Student: The target is the ribonuclease VapC from Cyanophyceae, and the binder is a 115-residue nanobody, numbered sequentially rather than by an antibody scheme.

Target: MILIDSDILIDVLRNQQIAVERLLALSESETLAVGVVTQMELIVGCQNMSELRRVERLLSGFEIQDLTIDISRRAVDLLRTYRLSHGLLMADALIAATALVNQISFLTRNQRDYRFIDELELLPLL

Starting design: QVQLVESGGGLVQAGGSLRLSCAASGFDDSFDNGAWYRQAPGKEREWVAAINYSGSSTKYADSVKGRFTISRDNAKNTVYLQMNSLKPEDTAVYYCFVYDGDNYWGQGTQVTVSA

This is the structural model for those sequences.
Amino acid sequence: MILIDSDILIDVLRNQQIAVERLLALSESETLAVGVVTQMELIVGCQNMSELRRVERLLSGFEIQDLTIDISRRAVDLLRTYRLSHGLLMADALIAATALVNQISFLTRNQRDYRFIDELELLPLL
Amino acid sequence: QVQLVESGGGLVQAGGSLRLSCAASGFDDSFDNGAWYRQAPGKEREWVAAINYSGSSTKYADSVKGRFTISRDNAKNTVYLQMNSLKPEDTAVYYCFVYDGDNYWGQGTQVTVSA
């Protein structure tokens, strides 16, 4: 199972061929997942109902990973560890905690925002 | 300014080994992802191997699994490809690729595997 970040999903929504092909290739061997924080980010970015329907149609192919008590506690611990040293942001801590607690790998274009989190399986972007 | 310099290519007999290096300069605290691609004559460029920042996650094309090993040295800003048990089908120009917010390509190094 692979947790997909919002930046990659935005590229898919813009019909960028590389992003679409990347997700299709990964889906042949892995279940694709989206954290609820990423779902919220996509919804917040919508300007009308047509965009919201496109987002919901895209997300229907993904397993949504909800916030749990364990995820929220792990996110606080990540901020204790990495906020002062690396500037870890609250949303990024919640997304990373989702991947860590659920023991799934993470794919993002924002490698520099996550690459310092030791236990996170950050997949190389192809 | 970013520069990628490949080295280590050459002519080798089938069953032999080569080690490719890519020195990647111009990045703050090294680069995010490293990869190798190759292009045989008359074919499209194809992905070979990839590595994340820490080296904890590596991926390989099926055609090279078990024979090729990608690695990196962040202190030297260098990504490597160890190529073992080489076959004539591995003959290609090998390109270093680096991702660090943007995509960066090397000029390529020729690998030729004779029967």
């Amino acid at each position: 199972m692979i947790l997909i970040d919002s930046d990659i999903l935005i590229d898919v929504l813009r019909n960028q061929q590389i992003a679409v092909e990347r997700l299709l290739a990964l889906s042949e061997s892995e279940t694709l997942a989206v954290g609820v924080v990423t779902q919220m980010e996509l919804i917040v970015g919508c300007q009308n109902m047509s965009e919201l329907r496109r987002v919901e149609r895209l997300l229907s192919g993904f397993e949504i990973q909800d916030l749990t008590i364990d995820i929220s506690r792990r996110a606080v611990d990540l901020l204790r560890t990495y906020r002062l040293s690396h500037g870890l942001l609250m949303a990024d801590a919640l997304i990373a905690a989702t991947a860590l607690v659920n023991q799934i790998s993470f794919l993002t274009r924002n490698q520099r925002d996550y690459r310092f989190i030791d236990e996170l399986e950050l997949l190389p972007l192809l | 300014q970013v520069q990628l310099v490949e080295s280590g290519g050459g002519l080798v007999q089938a069953g032999g080994s080569l080690r490719l290096s890519c020195a990647a300069s111009g990045f703050d605290d090294s680069f995010d992802n490293g990869a190798w691609y190759r292009q045989a004559p008359g074919k499209e460029r194809e992905w070979v191997a990839a590595i994340n920042y820490s080296g904890s996650s590596t991926k390989y094309a099926d055609s090279v699994k078990g024979r090729f090993t990608i690695s990196r040295d962040n202190a030297k800003n260098t990504v490597y490809l160890q190529m073992n048990s080489l076959k004539p089908e591995d003959t290609a120009v090998y390109y270093c690729f680096v991702y660090d917010g943007d995509n960066y390509w090397g000029q390529g190094t020729q690998v030729t595997v004779s029967a």

How does the nanobody sit?

Tutor: All the structures and binding effects here are inferred by computation, not observed. The nanobody lies against the target's C-terminal stretch. In CDR1, the backbones of D28 and S30 hydrogen-bond to target R112, while D29 and D32 form salt bridges with target R115. Binder N33 hydrogen-bonds to target Q111 and the backbone of L125.

Framework W47 and CDR2's A50 and N52 cover the target's tail around P124 and L126, and binder Y53 rests on target R115. In CDR3, Y99 lies against target R109, Q111 and L125, and D100 pairs with target R112.

Student: Would Y53→W disrupt binding to the target?

Tutor: Yes, predicted binding is badly disrupted. The tryptophan keeps the tyrosine's contact with target R115 and also reaches Q111 and L122. But the surrounding bonds shift. Some new ones form in CDR1, while binder D28, D29 and Y99 lose hydrogen bonds to target R112, R115 and R109, respectively. The larger ring may gain its contacts by displacing its neighbours.

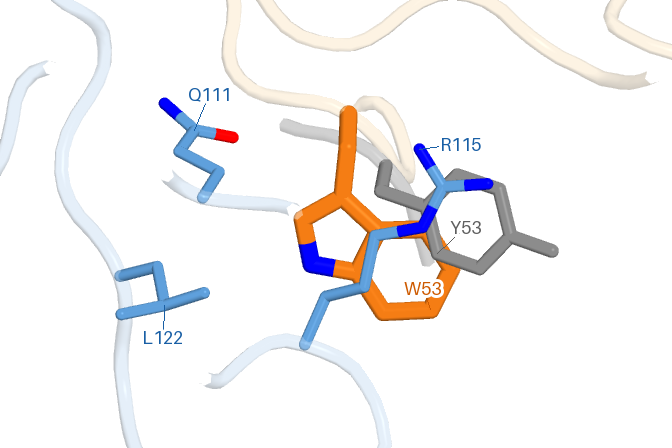
Y53→W beside target Q111, R115 and L122, with the old side chain gray, the new one orange and target residues blue. The close-ups each come from a single predicted structure, whose polar contacts are dashed; the text follows the consensus of the predictions, so the two can differ.

Student: If we introduced K59→W, should we expect the binder to improve?

Tutor: No, expect a steep decline. This CDR2 lysine only grazes target P124, whereas tryptophan lies against L26, L123 and P124. Across the interface, binder D28 and S30 both lose their backbone bonds to target R112. Bulk at this edge may tilt the nanobody and loosen CDR1.

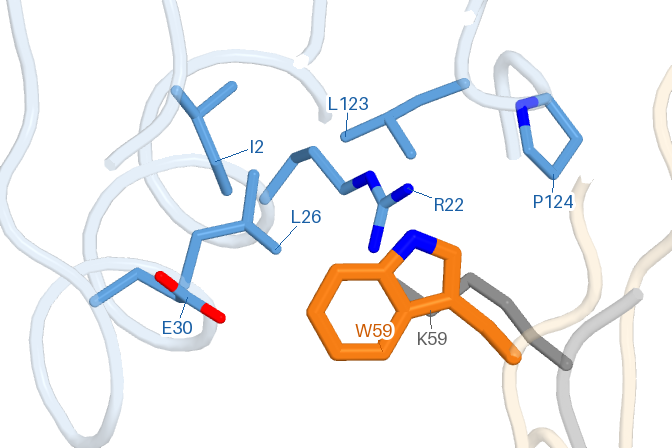
K59→W with nearby target residues, including L26, L123 and P124.

Student: Is S30→N expected to be affinity-enhancing or affinity-reducing?

Tutor: It is expected to be strongly reducing. The serine bonds to target R112 through its backbone, and with asparagine no reliable pose emerges. Any residue could in principle offer that backbone, so the contact doesn't explain the loss. Serine may suit the shape of the loop.

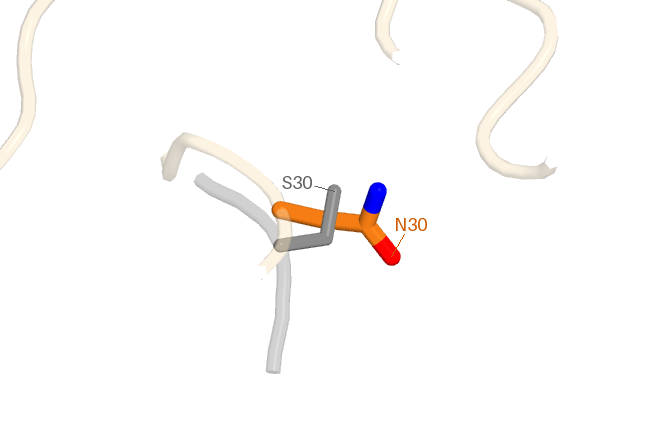
S30→N, with no target residue close enough to be drawn.

Student: In which direction does A50→Y push binding?

Tutor: Sharply downward, in the prediction. The alanine's methyl group sits against target P124 and L126, and the tyrosine design cannot be placed with confidence. There is probably no room for a ring where the two surfaces already meet.

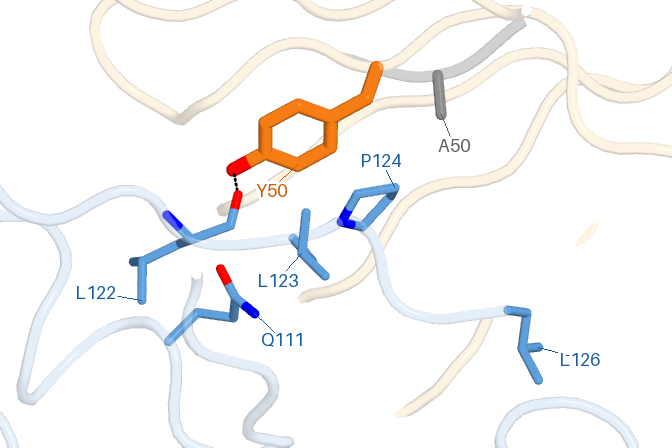
A50→Y among target residues including Q111, P124 and L126.

Student: Does the D28→E variant weaken or strengthen the association with the target?

Tutor: It is predicted to weaken it. Glutamate keeps both the negative charge and the backbone hydrogen bond to target R112. The contacts therefore leave open why one extra methylene matters.

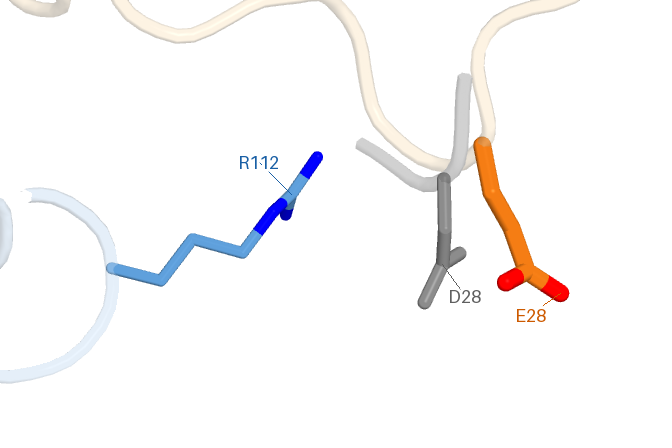
D28→E beside target R112.

Student: Would D32→L disrupt binding?

Tutor: Yes, the model has it severely disrupted. In CDR1, the aspartate lies against target Q111 and forms a salt bridge with R115. With leucine, no dependable pose is found. A bulkier, hydrophobic side chain offers nothing for the arginine to bond with and likely fits poorly in these polar surroundings.

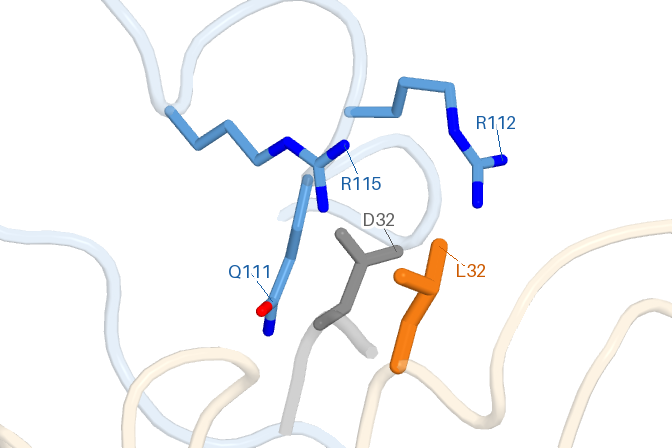
D32→L near target Q111, R112 and R115.

Student: If we introduced D28→N, should we expect an improvement?

Tutor: No, expect a decline. The backbone bond to target R112 again survives. Asparagine keeps the size without the charge, while glutamate keeps the charge with a longer reach. Since both fall short, aspartate's combination of the two may matter beside this arginine.

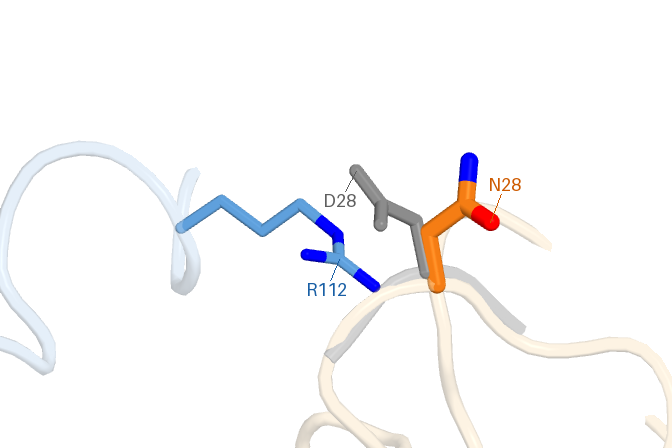
D28→N beside target R112.

Student: Is D32→Q expected to enhance or reduce affinity?

Tutor: It is expected to reduce it greatly. In place of the aspartate's contacts with target Q111 and R115, there is no trustworthy pose. Glutamine can form hydrogen bonds, so polarity alone seems insufficient. Like leucine, it is both larger and uncharged, and either change could be responsible.

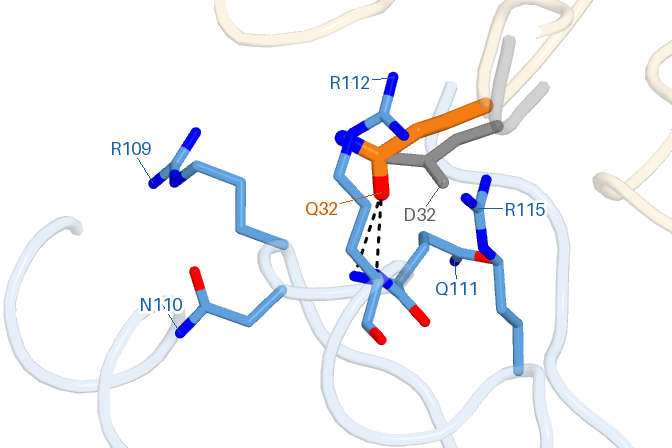
D32→Q among target residues including Q111, R112 and R115.

Student: Which way does S57→Y push binding?

Tutor: Upward, by prediction. This CDR2 serine only brushes the target from E121 to P124, whereas tyrosine settles against E121, L123 and P124. Binder F97 also gains contact with target L126, though binder N52 loses its packing against P124. The ring plausibly fills vacant space, covering leucine and proline surfaces that serine hardly reaches. This design becomes the template, the best so far and the basis for further substitutions.

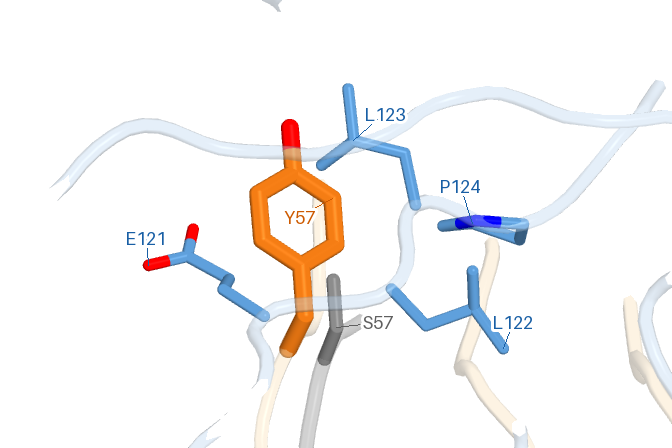
S57→Y alongside target E121, L122, L123 and P124.

Student: Does Y57→N weaken or strengthen the association, compared with that template?

Tutor: It weakens it in the model. Asparagine hydrogen-bonds to target E121 and still touches P124, but gives up L123. Binder N52 regains its contact with target P124, and binder F97 loses L126. An exposed hydrogen bond competes with water and is apparently worth less than the ring's broad packing. The template keeps Y57.

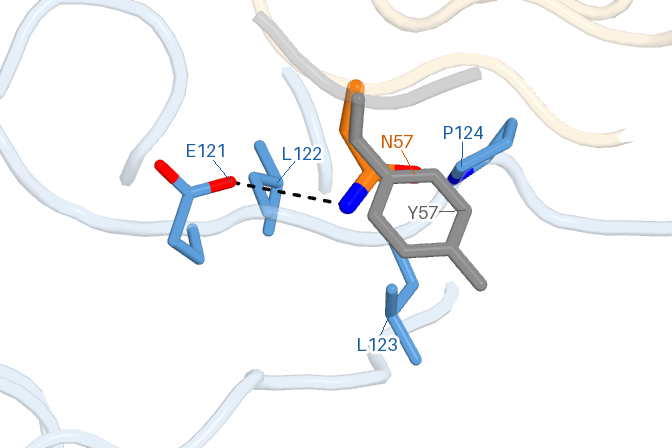
Y57→N alongside target E121, L122, L123 and P124.

Student: Would F27→S disrupt binding?

Tutor: Yes, heavy disruption is predicted. F27 has no consistent contact with the target, yet the serine design lacks a convincing pose. A phenylalanine here often anchors CDR1 to the body of a nanobody, so removing it may unsettle the neighbouring residues that hold the target's arginines.

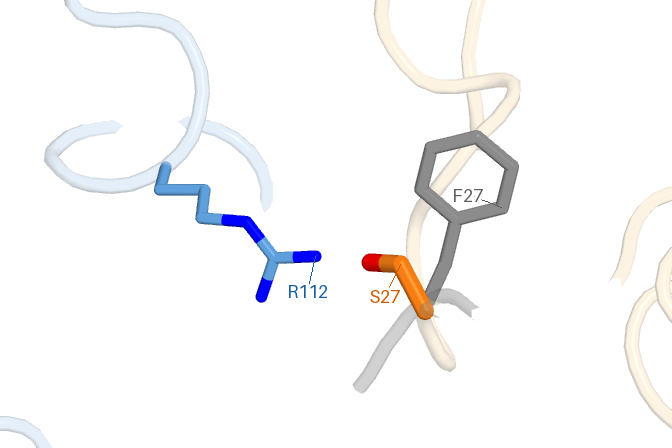
F27→S laid onto the template's pose, with target R112 drawn.

Student: If we introduced Y99→H, should we expect the binder to improve?

Tutor: No, expect it to do worse. In the template, the tyrosine hydrogen-bonds to the backbone of target R109 and lies against Q111 and L125. Histidine retains only the L125 contact. Binder N33 also loses its bond to target Q111, and binder A50 its contact with P124. The smaller ring probably cannot span this site.

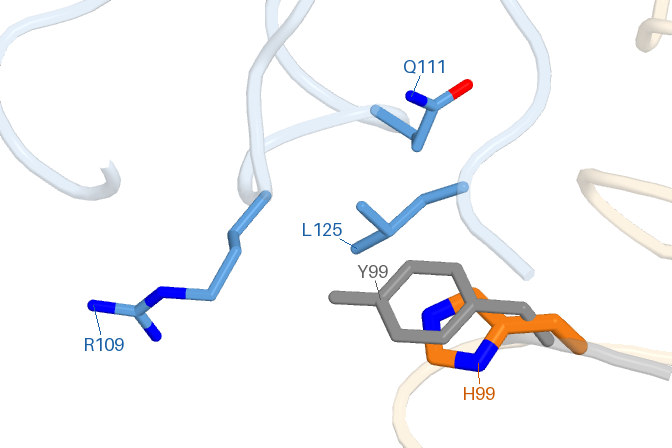
Y99→H near target R109, Q111 and L125.

Student: Is S30→Q expected to be affinity-enhancing or affinity-reducing?

Tutor: It is expected to be reducing. In the current template, the backbone of S30 bonds to both target R112 and R115, and glutamine keeps only the R115 bond. Binder D29 gains a salt bridge with R112, but D28 and D29 lose their backbone bonds to the arginines. Together with the asparagine result, this suggests the loop lines up best with a small residue here.

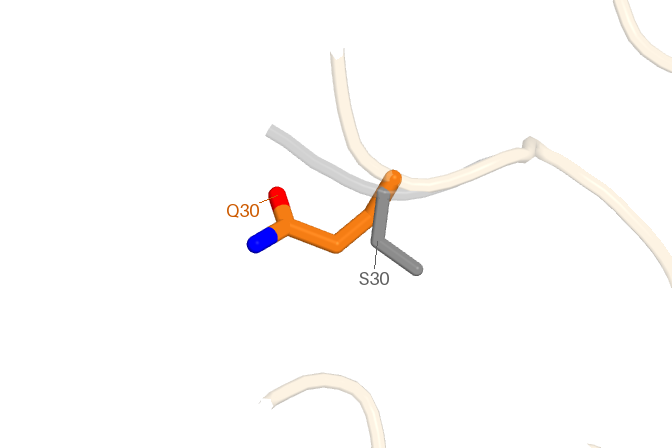
S30→Q, with no target residue near enough to be shown.

Student: In which direction does D32→S push binding?

Tutor: Upward, according to the prediction. Serine still lies against target Q111, and a hydrogen bond to R115 replaces the salt bridge. Binder D100 also gains packing against target R112. So negative charge is not required at this position, and leucine and glutamine more likely suffer from their size. A short polar side chain may let the surfaces settle closer. This is the new template, carrying both Y57 and S32.

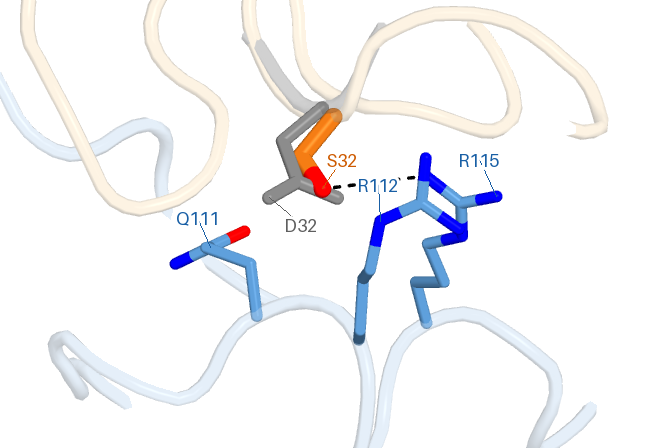
D32→S near target Q111, R112 and R115.

Student: Does the S32→R variant weaken or strengthen the association?

Tutor: It is predicted to weaken it drastically. Serine's fit against target Q111 and R115 gives way to a design with no credible pose. Arginine is long, and would bring positive charge close to target R112 and R115, so crowding and repulsion are both plausible. The template keeps S32.

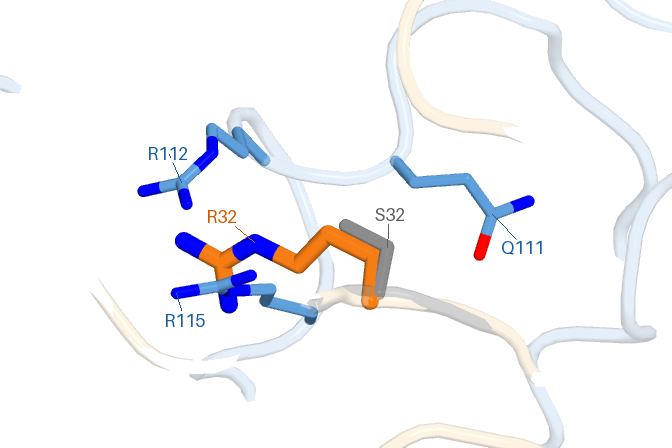
S32→R laid onto the template's pose, with target Q111, R112 and R115 drawn.

Student: Which design comes out best overall?

Tutor: The one with D32→S + S57→Y. It is predicted to bind far better than the starting design, and its interface is modelled with confidence.

Final design: QVQLVESGGGLVQAGGSLRLSCAASGFDDSFSNGAWYRQAPGKEREWVAAINYSGSYTKYADSVKGRFTISRDNAKNTVYLQMNSLKPEDTAVYYCFVYDGDNYWGQGTQVTVSA

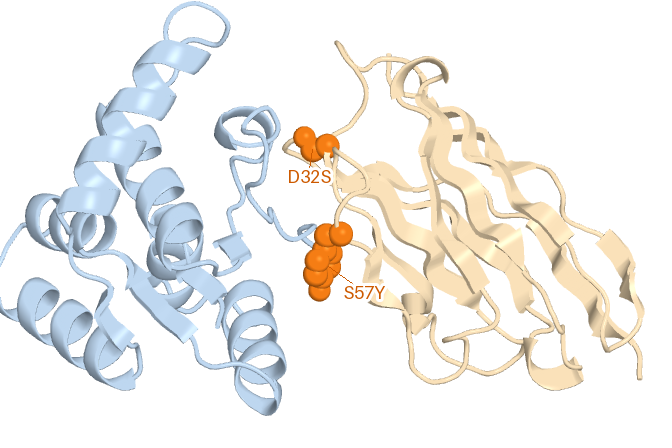
The final complex, with the target pale blue, the binder pale orange and the side chains of D32→S + S57→Y as orange spheres.

Student: What does this target want from a binder?

Tutor: The predictions favor a close polar fit around target Q111, R112 and R115, alongside packing on the tail from E121 to L126. The arginines are held by the backbones of binder D28, D29 and S30, the hydrogen bond from S32, and salt bridges from D100. Aspartate is preferred at binder position 28, and a small serine at 30 and 32, with F27 probably supporting the loop.

Along the tail, the predictions favor an aromatic ring at binder position 57 to cover target L123 and P124, and a small residue at 50. Tyrosine is preferred at 53, against target R115, and at 99, where it spans target R109, Q111 and L125. Binder N33, W47 and N52 also carry the interface, though no substitution tests them.

The changes to avoid are larger side chains at binder positions 30, 32 and 50, tryptophan at 53 or 59, and the loss of the large ring at 27, 57 or 99. Added contacts are no guarantee of better predicted binding, particularly when CDR1 gives up its backbone bonds to the target's arginines.